Student: The target is an ArsR family transcriptional regulator from Rothia.

Target sequence: MKPVEDQSPEVLAAVYSFGNALRLAIIRRLQDGPKFRAEIIGDLDVSWTSASHQLQYLREQGLVIAEQVPGVGRPVRYSLDPERVDEVLQAFLAYFRGDSLDAP

Starting minibinder: HNMTAFEKELYEGEELMMIAFEKLMKFLIRQGYSEKEAKKILIKYFLYLEMEGYSHRQVAEKAMEFLRFLEAND

All structures and outcomes here are computational predictions about the interface, not measurements.

The first trial changes binder Glu14 to Ile. The glutamate forms a salt bridge with target Arg37 and a hydrogen bond with target Tyr78. Hypothetically, would this make binding worse or better?

Tutor: Far worse, by prediction, so the starting design remains the current lead. The variant cannot be placed reliably on the target. Isoleucine has neither charge nor a hydrogen-bonding group, which probably makes it a poor match for this polar patch.

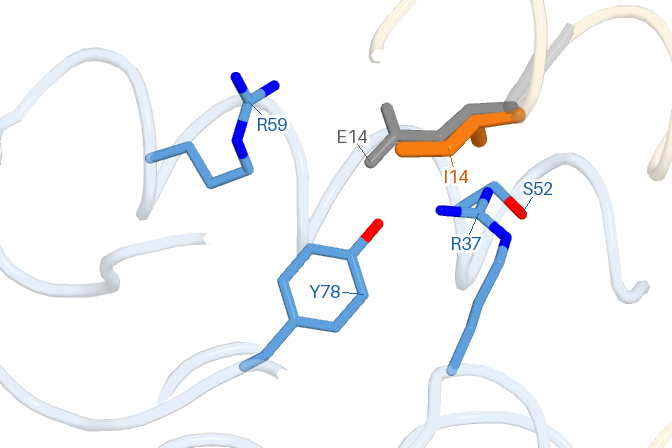
Glu14 to Ile, overlaid on the earlier pose, with the old side chain gray, the new one orange, and target Arg37, Ser52, Arg59 and Tyr78 blue. Only one of the repeated predictions is pictured each time, with dashes for its possible hydrogen bonds; some don't hold up in repeat predictions, and the text doesn't count them.

Student: Binder Met18 rests against target Thr49 and Ser52, while binder Tyr45 makes no lasting contact. Is it true that Met18 to Glu with Tyr45 to Leu would leave binding unaffected?

Tutor: No, predicted binding rises, and both changes enter the current lead. Glu18 lies against target Trp48 and Thr49, and Leu45 stays off the interface. Glutamate may suit this partly polar surface, but neither change can take the credit alone.

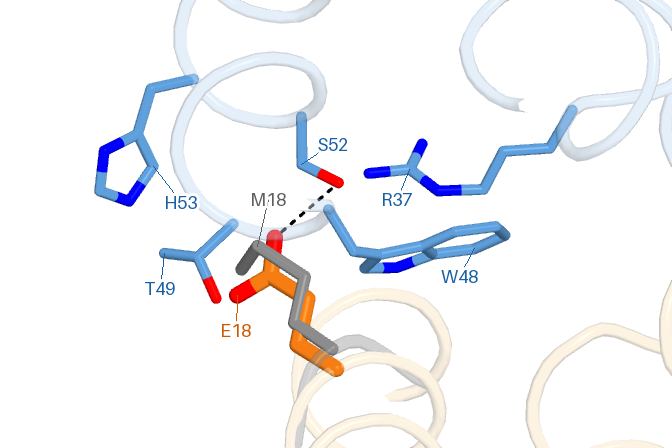
Met18 to Glu, near target Trp48, Thr49, Ser52 and His53.

Student: Binder Glu50, in helix 2, touches target Phe36 and Arg37 and hydrogen-bonds to the backbone of Arg37 and Ala38. Frankly, is Glu50 to Tyr bad news?

Tutor: Yes, modelled binding suffers badly, and the change is dropped. Tyrosine still touches Phe36 but loses the backbone bonds, and binder Phe46 parts from target Trp48. A bulky ring apparently cannot replace a carboxylate that accepts hydrogen bonds from backbone amides.

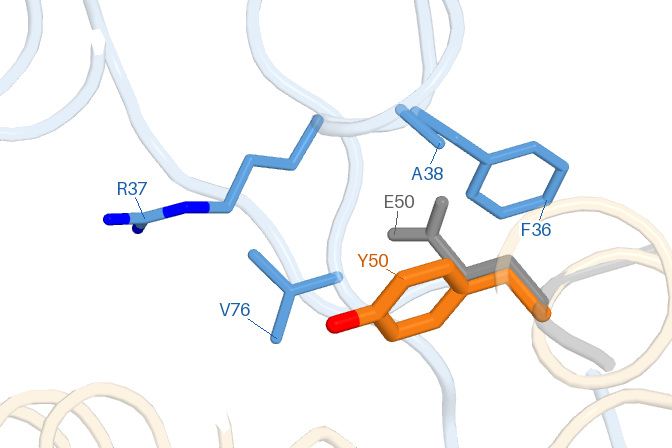
Glu50 to Tyr, beside target Phe36, Arg37 and Ala38.

Student: Binder Ser55 grazes the target loop at Gly73, Arg74 and Pro75, and binder Gln58 just reaches Gly73. Is Ser55 to Glu with Gln58 to Met likely to gain or lose affinity?

Tutor: It is expected to lose affinity, so the current lead stands. Glu55 makes a backbone-to-backbone hydrogen bond with Gly73, and Met58 has no consistent partner. These contacts don't explain the loss.

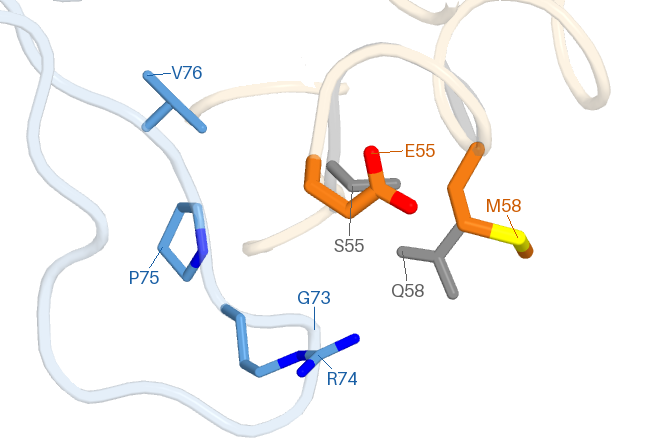
Ser55 to Glu and Gln58 to Met, by target Gly73, Arg74, Pro75 and Val76.

Student: Back at binder Glu50, with its bonds to the target backbone at Arg37 and Ala38, would Glu50 to Met make binding worse or better?

Tutor: Far worse in the prediction, so glutamate stays. No dependable bound arrangement emerges. Methionine is flexible and closer to glutamate in size than tyrosine is, which suggests that the missing carboxylate is the problem in both variants.

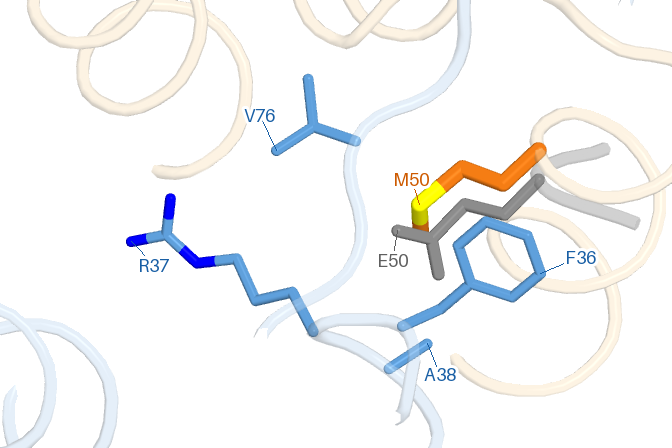
Glu50 to Met, with target Phe36, Arg37, Ala38 and Val76.

Student: Binder Glu7 has no regular target partner, and binder Ser55 only brushes the target's Gly73 loop. Would Glu7 to His with Ser55 to Pro leave binding unaffected?

Tutor: No, computed binding drops, and neither is kept. His7 skims target Arg59, and Pro55 sits against Gly73. Losing a negative charge near arginine or stiffening the binder's loop could each hurt, but this trial cannot separate them.

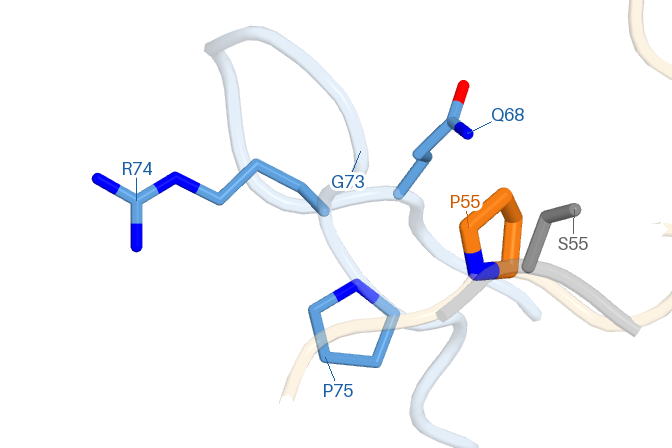
Ser55 to Pro, near target Gly73, Arg74 and Pro75.

Student: Binder Leu10 nestles among target Arg59, Ala66 and Val76, while binder Gln58 lightly meets target Gly73. Is Leu10 to Glu with Gln58 to Asn bad news?

Tutor: Yes, predicted binding falls sharply, and the pair is discarded. Glu10 keeps Val76 and hydrogen-bonds to target Tyr78, but loses Arg59 and Ala66. Asn58 still grazes Gly73. A charge in a largely nonpolar niche is the likelier cause, though it isn't tested alone.

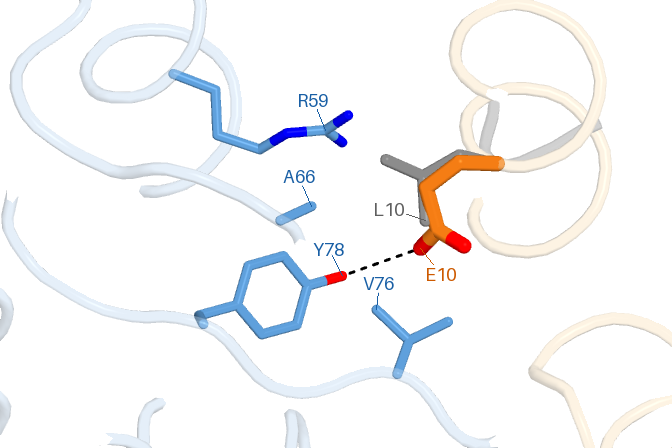
Leu10 to Glu, among target Arg59, Ala66, Val76 and Tyr78.

Student: Binder Ile43 lies against target Gly42. Assess whether Ile43 to Lys is likely to gain or lose affinity.

Tutor: Likely neither. Predicted affinity roughly holds, and the current lead keeps isoleucine. Lysine retains Gly42 and adds a salt bridge with target Asp43, while the contact between binder His56 and target Arg37 is among those lost. Water competes for exposed charges, which may be why the new bridge brings no clear benefit.

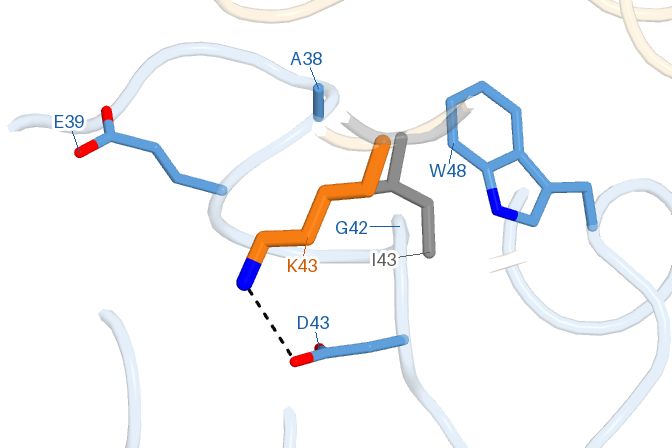
Ile43 to Lys, alongside target Gly42, Asp43 and Trp48.

Student: Binder Leu47 contacts target Phe36 and Glu39. Hypothetically, would Leu47 to Ile make binding worse or better?

Tutor: Worse, as modelled, so leucine remains. Isoleucine meets target Ala38 and Glu39 but no longer Phe36. It branches closer to the backbone, and that shape probably fits the aromatic ring less well despite being similarly nonpolar.

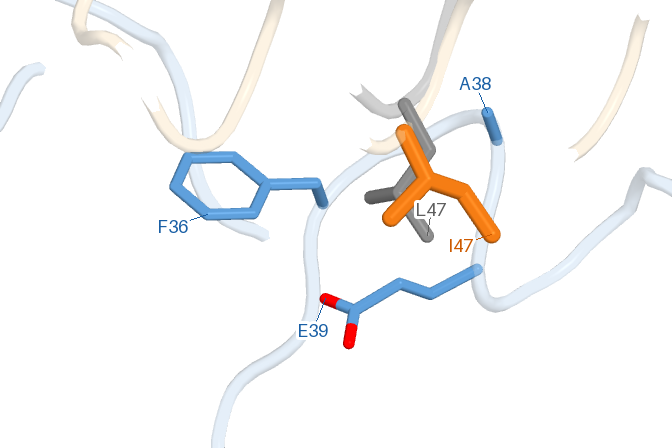
Leu47 to Ile, with target Phe36, Ala38 and Glu39.

Student: Binder Glu18 sits against target Trp48 and Thr49. Is it true that Glu18 to Pro would make no difference?

Tutor: No, binding is predicted to drop, and Glu18 stays. Proline touches the same residues, so the contacts offer little explanation. It lacks the amide hydrogen that helices rely on, and may distort helix 1.

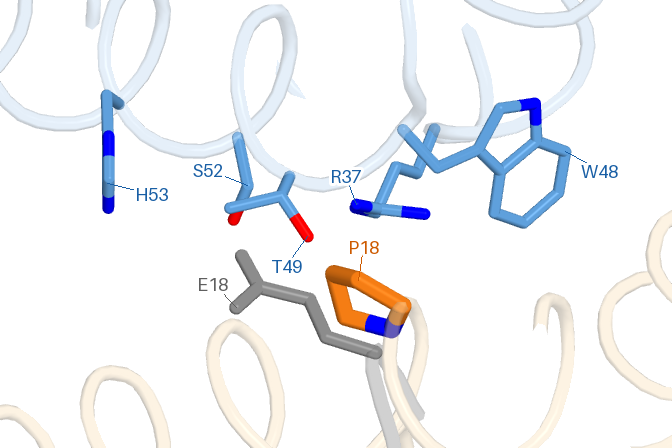
Glu18 to Pro, next to target Trp48, Thr49 and His53.

Student: Binder Glu14 pairs with target Arg37 and bonds to target Tyr78, and binder Gln58 skims target Gly73. Is Glu14 to Asp with Gln58 to His bad news?

Tutor: Yes, computed binding suffers, and the current lead is unchanged. Asp14 preserves the salt bridge but misses Tyr78, while His58 remains marginal. The shorter side chain may cost reach, and its charge may explain why the loss is milder than with isoleucine. His58 could also contribute.

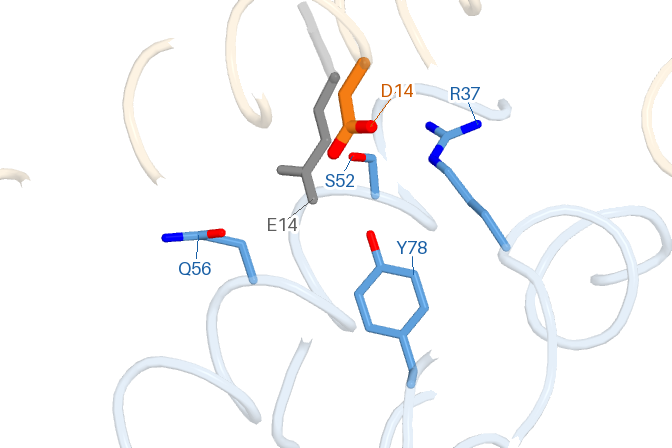
Glu14 to Asp, near target Arg37, Ser52, Gln56 and Tyr78.

Student: The binder's Tyr48 has no sustained contact with the target. Is Tyr48 to Phe likely to gain or lose affinity?

Tutor: It is predicted to gain affinity, and Phe48 joins the current lead. Phenylalanine also stays clear of the target, so contacts cannot account for this. Removing the hydroxyl might improve the binder's own packing around helix 2.

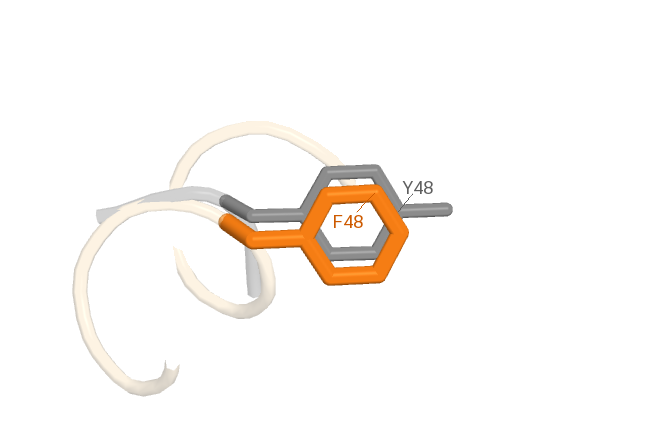
Tyr48 to Phe in the binder, with no target residue near enough to draw.

Student: Binder His56, in helix 3, leans on target Arg37, Val76 and Tyr78. Would His56 to Asp make binding worse or better?

Tutor: Better, according to the prediction, and it is carried forward. Asp56 trades that packing for a salt bridge with Arg37. Binder Glu14 gives up its own bridge and its Tyr78 bond, and bonds to target Ser52 instead. Binder Tyr11 gains a hydrogen bond to target Glu60, and binder Phe6 reaches target Val76. The benefit may come from the new charge pair, this wider rearrangement, or both.

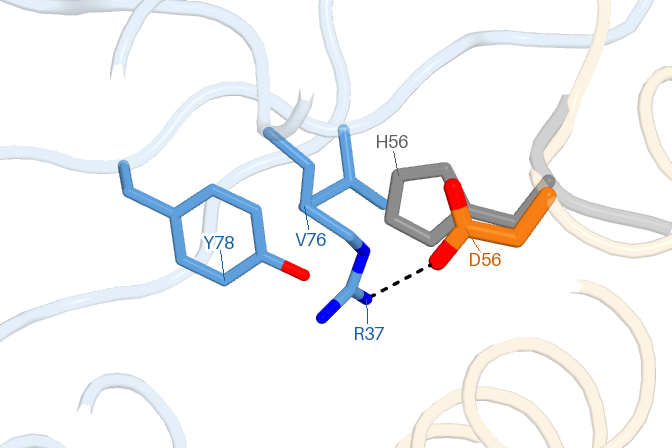
His56 to Asp, beside target Arg37, Val76 and Tyr78.

Student: Binder Leu10 still contacts target Arg59, Ala66 and Val76. Binder Glu18 now touches target Trp48, Thr49 and His53, hydrogen-bonding to the histidine. Would Leu10 to Lys with Glu18 to Gln leave binding unaffected?

Tutor: No, modelled binding drops steeply, and neither is retained. Lys10 puts a positive charge near Arg59, binder Phe6 loses Ala66 and Val76, and Gln18 loses His53. Both charges tried at position 10 accompany large losses, suggesting a need for nonpolar packing, although each comes with a second change.

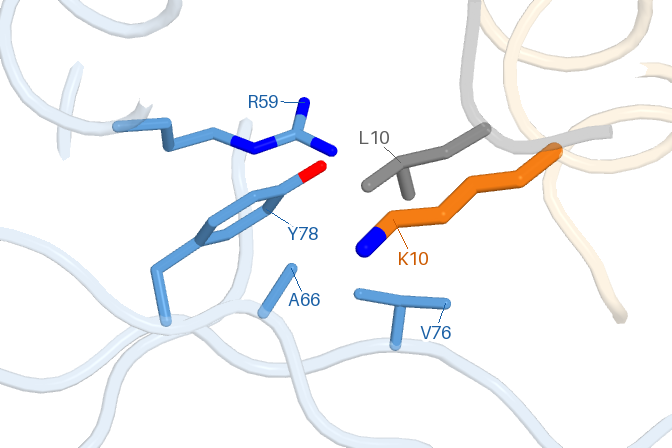
Leu10 to Lys, among target Arg59, Ala66, Val76 and Tyr78.

Student: Binder Glu50 now rests on target Phe36 and Ala38, still bonded to the backbone of Arg37 and Ala38. Plainly, is Glu50 to Arg bad news?

Tutor: Yes, predicted binding suffers greatly, so the current lead holds. The variant has no trustworthy placement on the target. Arginine donates hydrogen bonds where the backbone presumably needs an acceptor, and target Arg37 may repel it.

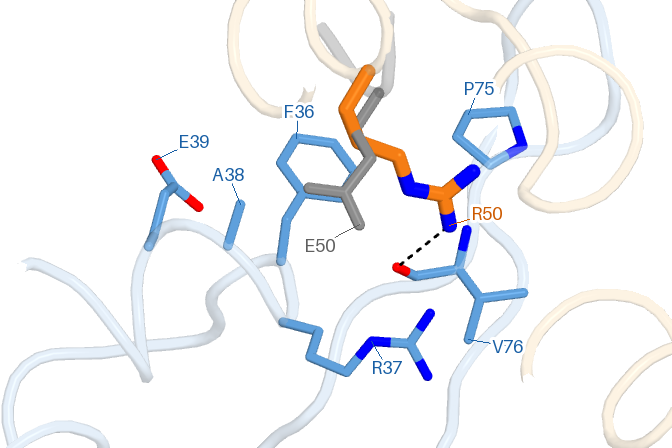
Glu50 to Arg, near target Phe36, Arg37, Ala38 and Glu39.

Student: Binder Tyr54, in a loop, lies against target Val72. Assess whether Tyr54 to Pro is likely to gain or lose affinity.

Tutor: A large loss is predicted, and tyrosine stays. Proline makes only glancing contact with target Val72, Gly73, Pro75 and Val76, and contacts shift as far away as helix 1. Removing the ring and constraining the backbone probably spoil the fit between the two loops.

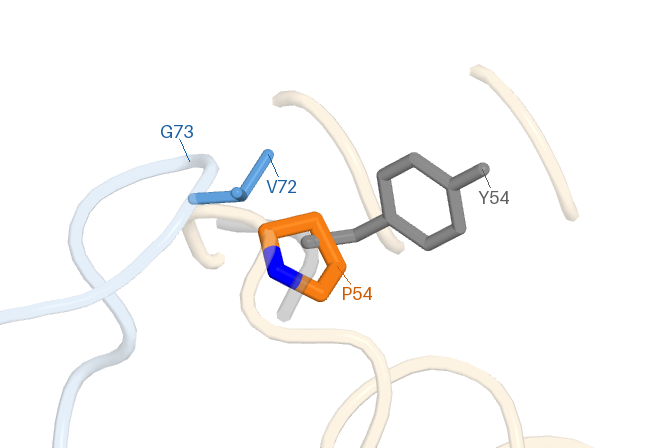
Tyr54 to Pro, by target Val72 and Gly73.

Student: Which design comes out best overall?

Tutor: The one combining Met18 to Glu, Tyr45 to Leu, Tyr48 to Phe and His56 to Asp. It is predicted to bind far better than the start, and its interface is modelled with confidence.

Final sequence: HNMTAFEKELYEGEELMEIAFEKLMKFLIRQGYSEKEAKKILIKLFLFLEMEGYSDRQVAEKAMEFLRFLEAND

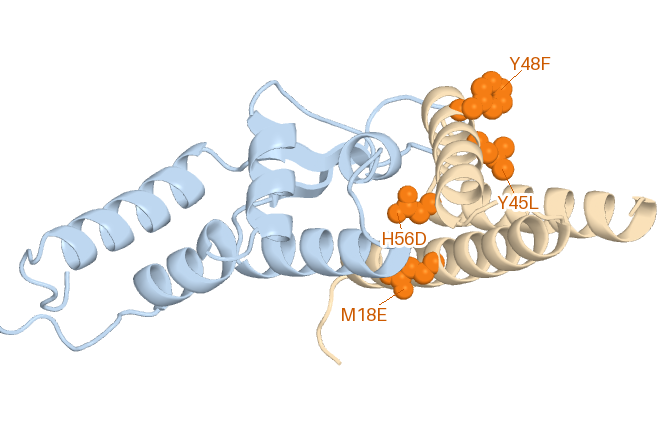
The whole final complex, with the target pale blue, the binder pale orange, and side chains that differ from the start as orange spheres.

Student: What does this target want from a binder?

Tutor: The predictions favor acidic side chains around target Arg37. The clearest case is binder Glu50, which bonds to the target backbone and whose aromatic, nonpolar and positive replacements all fare far worse. Aspartate at binder position 56 supplies the salt bridge, and glutamate is the best of those tried at 14, though that comparison precedes Asp56.

They also favor well-fitted nonpolar or aromatic side chains around that center: binder Leu10 against target Ala66 and Val76, binder Leu47 against target Phe36, and binder Tyr54 against target Val72. Binder Met17, Phe21 and Phe46 cover target Trp48, but no trial tests them. Away from the interface, phenylalanine is preferred to tyrosine at binder position 48.

The predictions argue against proline at binder positions 18 and 54, isoleucine at 47 and, less certainly, either charge at 10. An extra salt bridge, as at 43, need not help, so they favor preserving the Glu50 backbone bonds and the surrounding packing over simply adding contacts.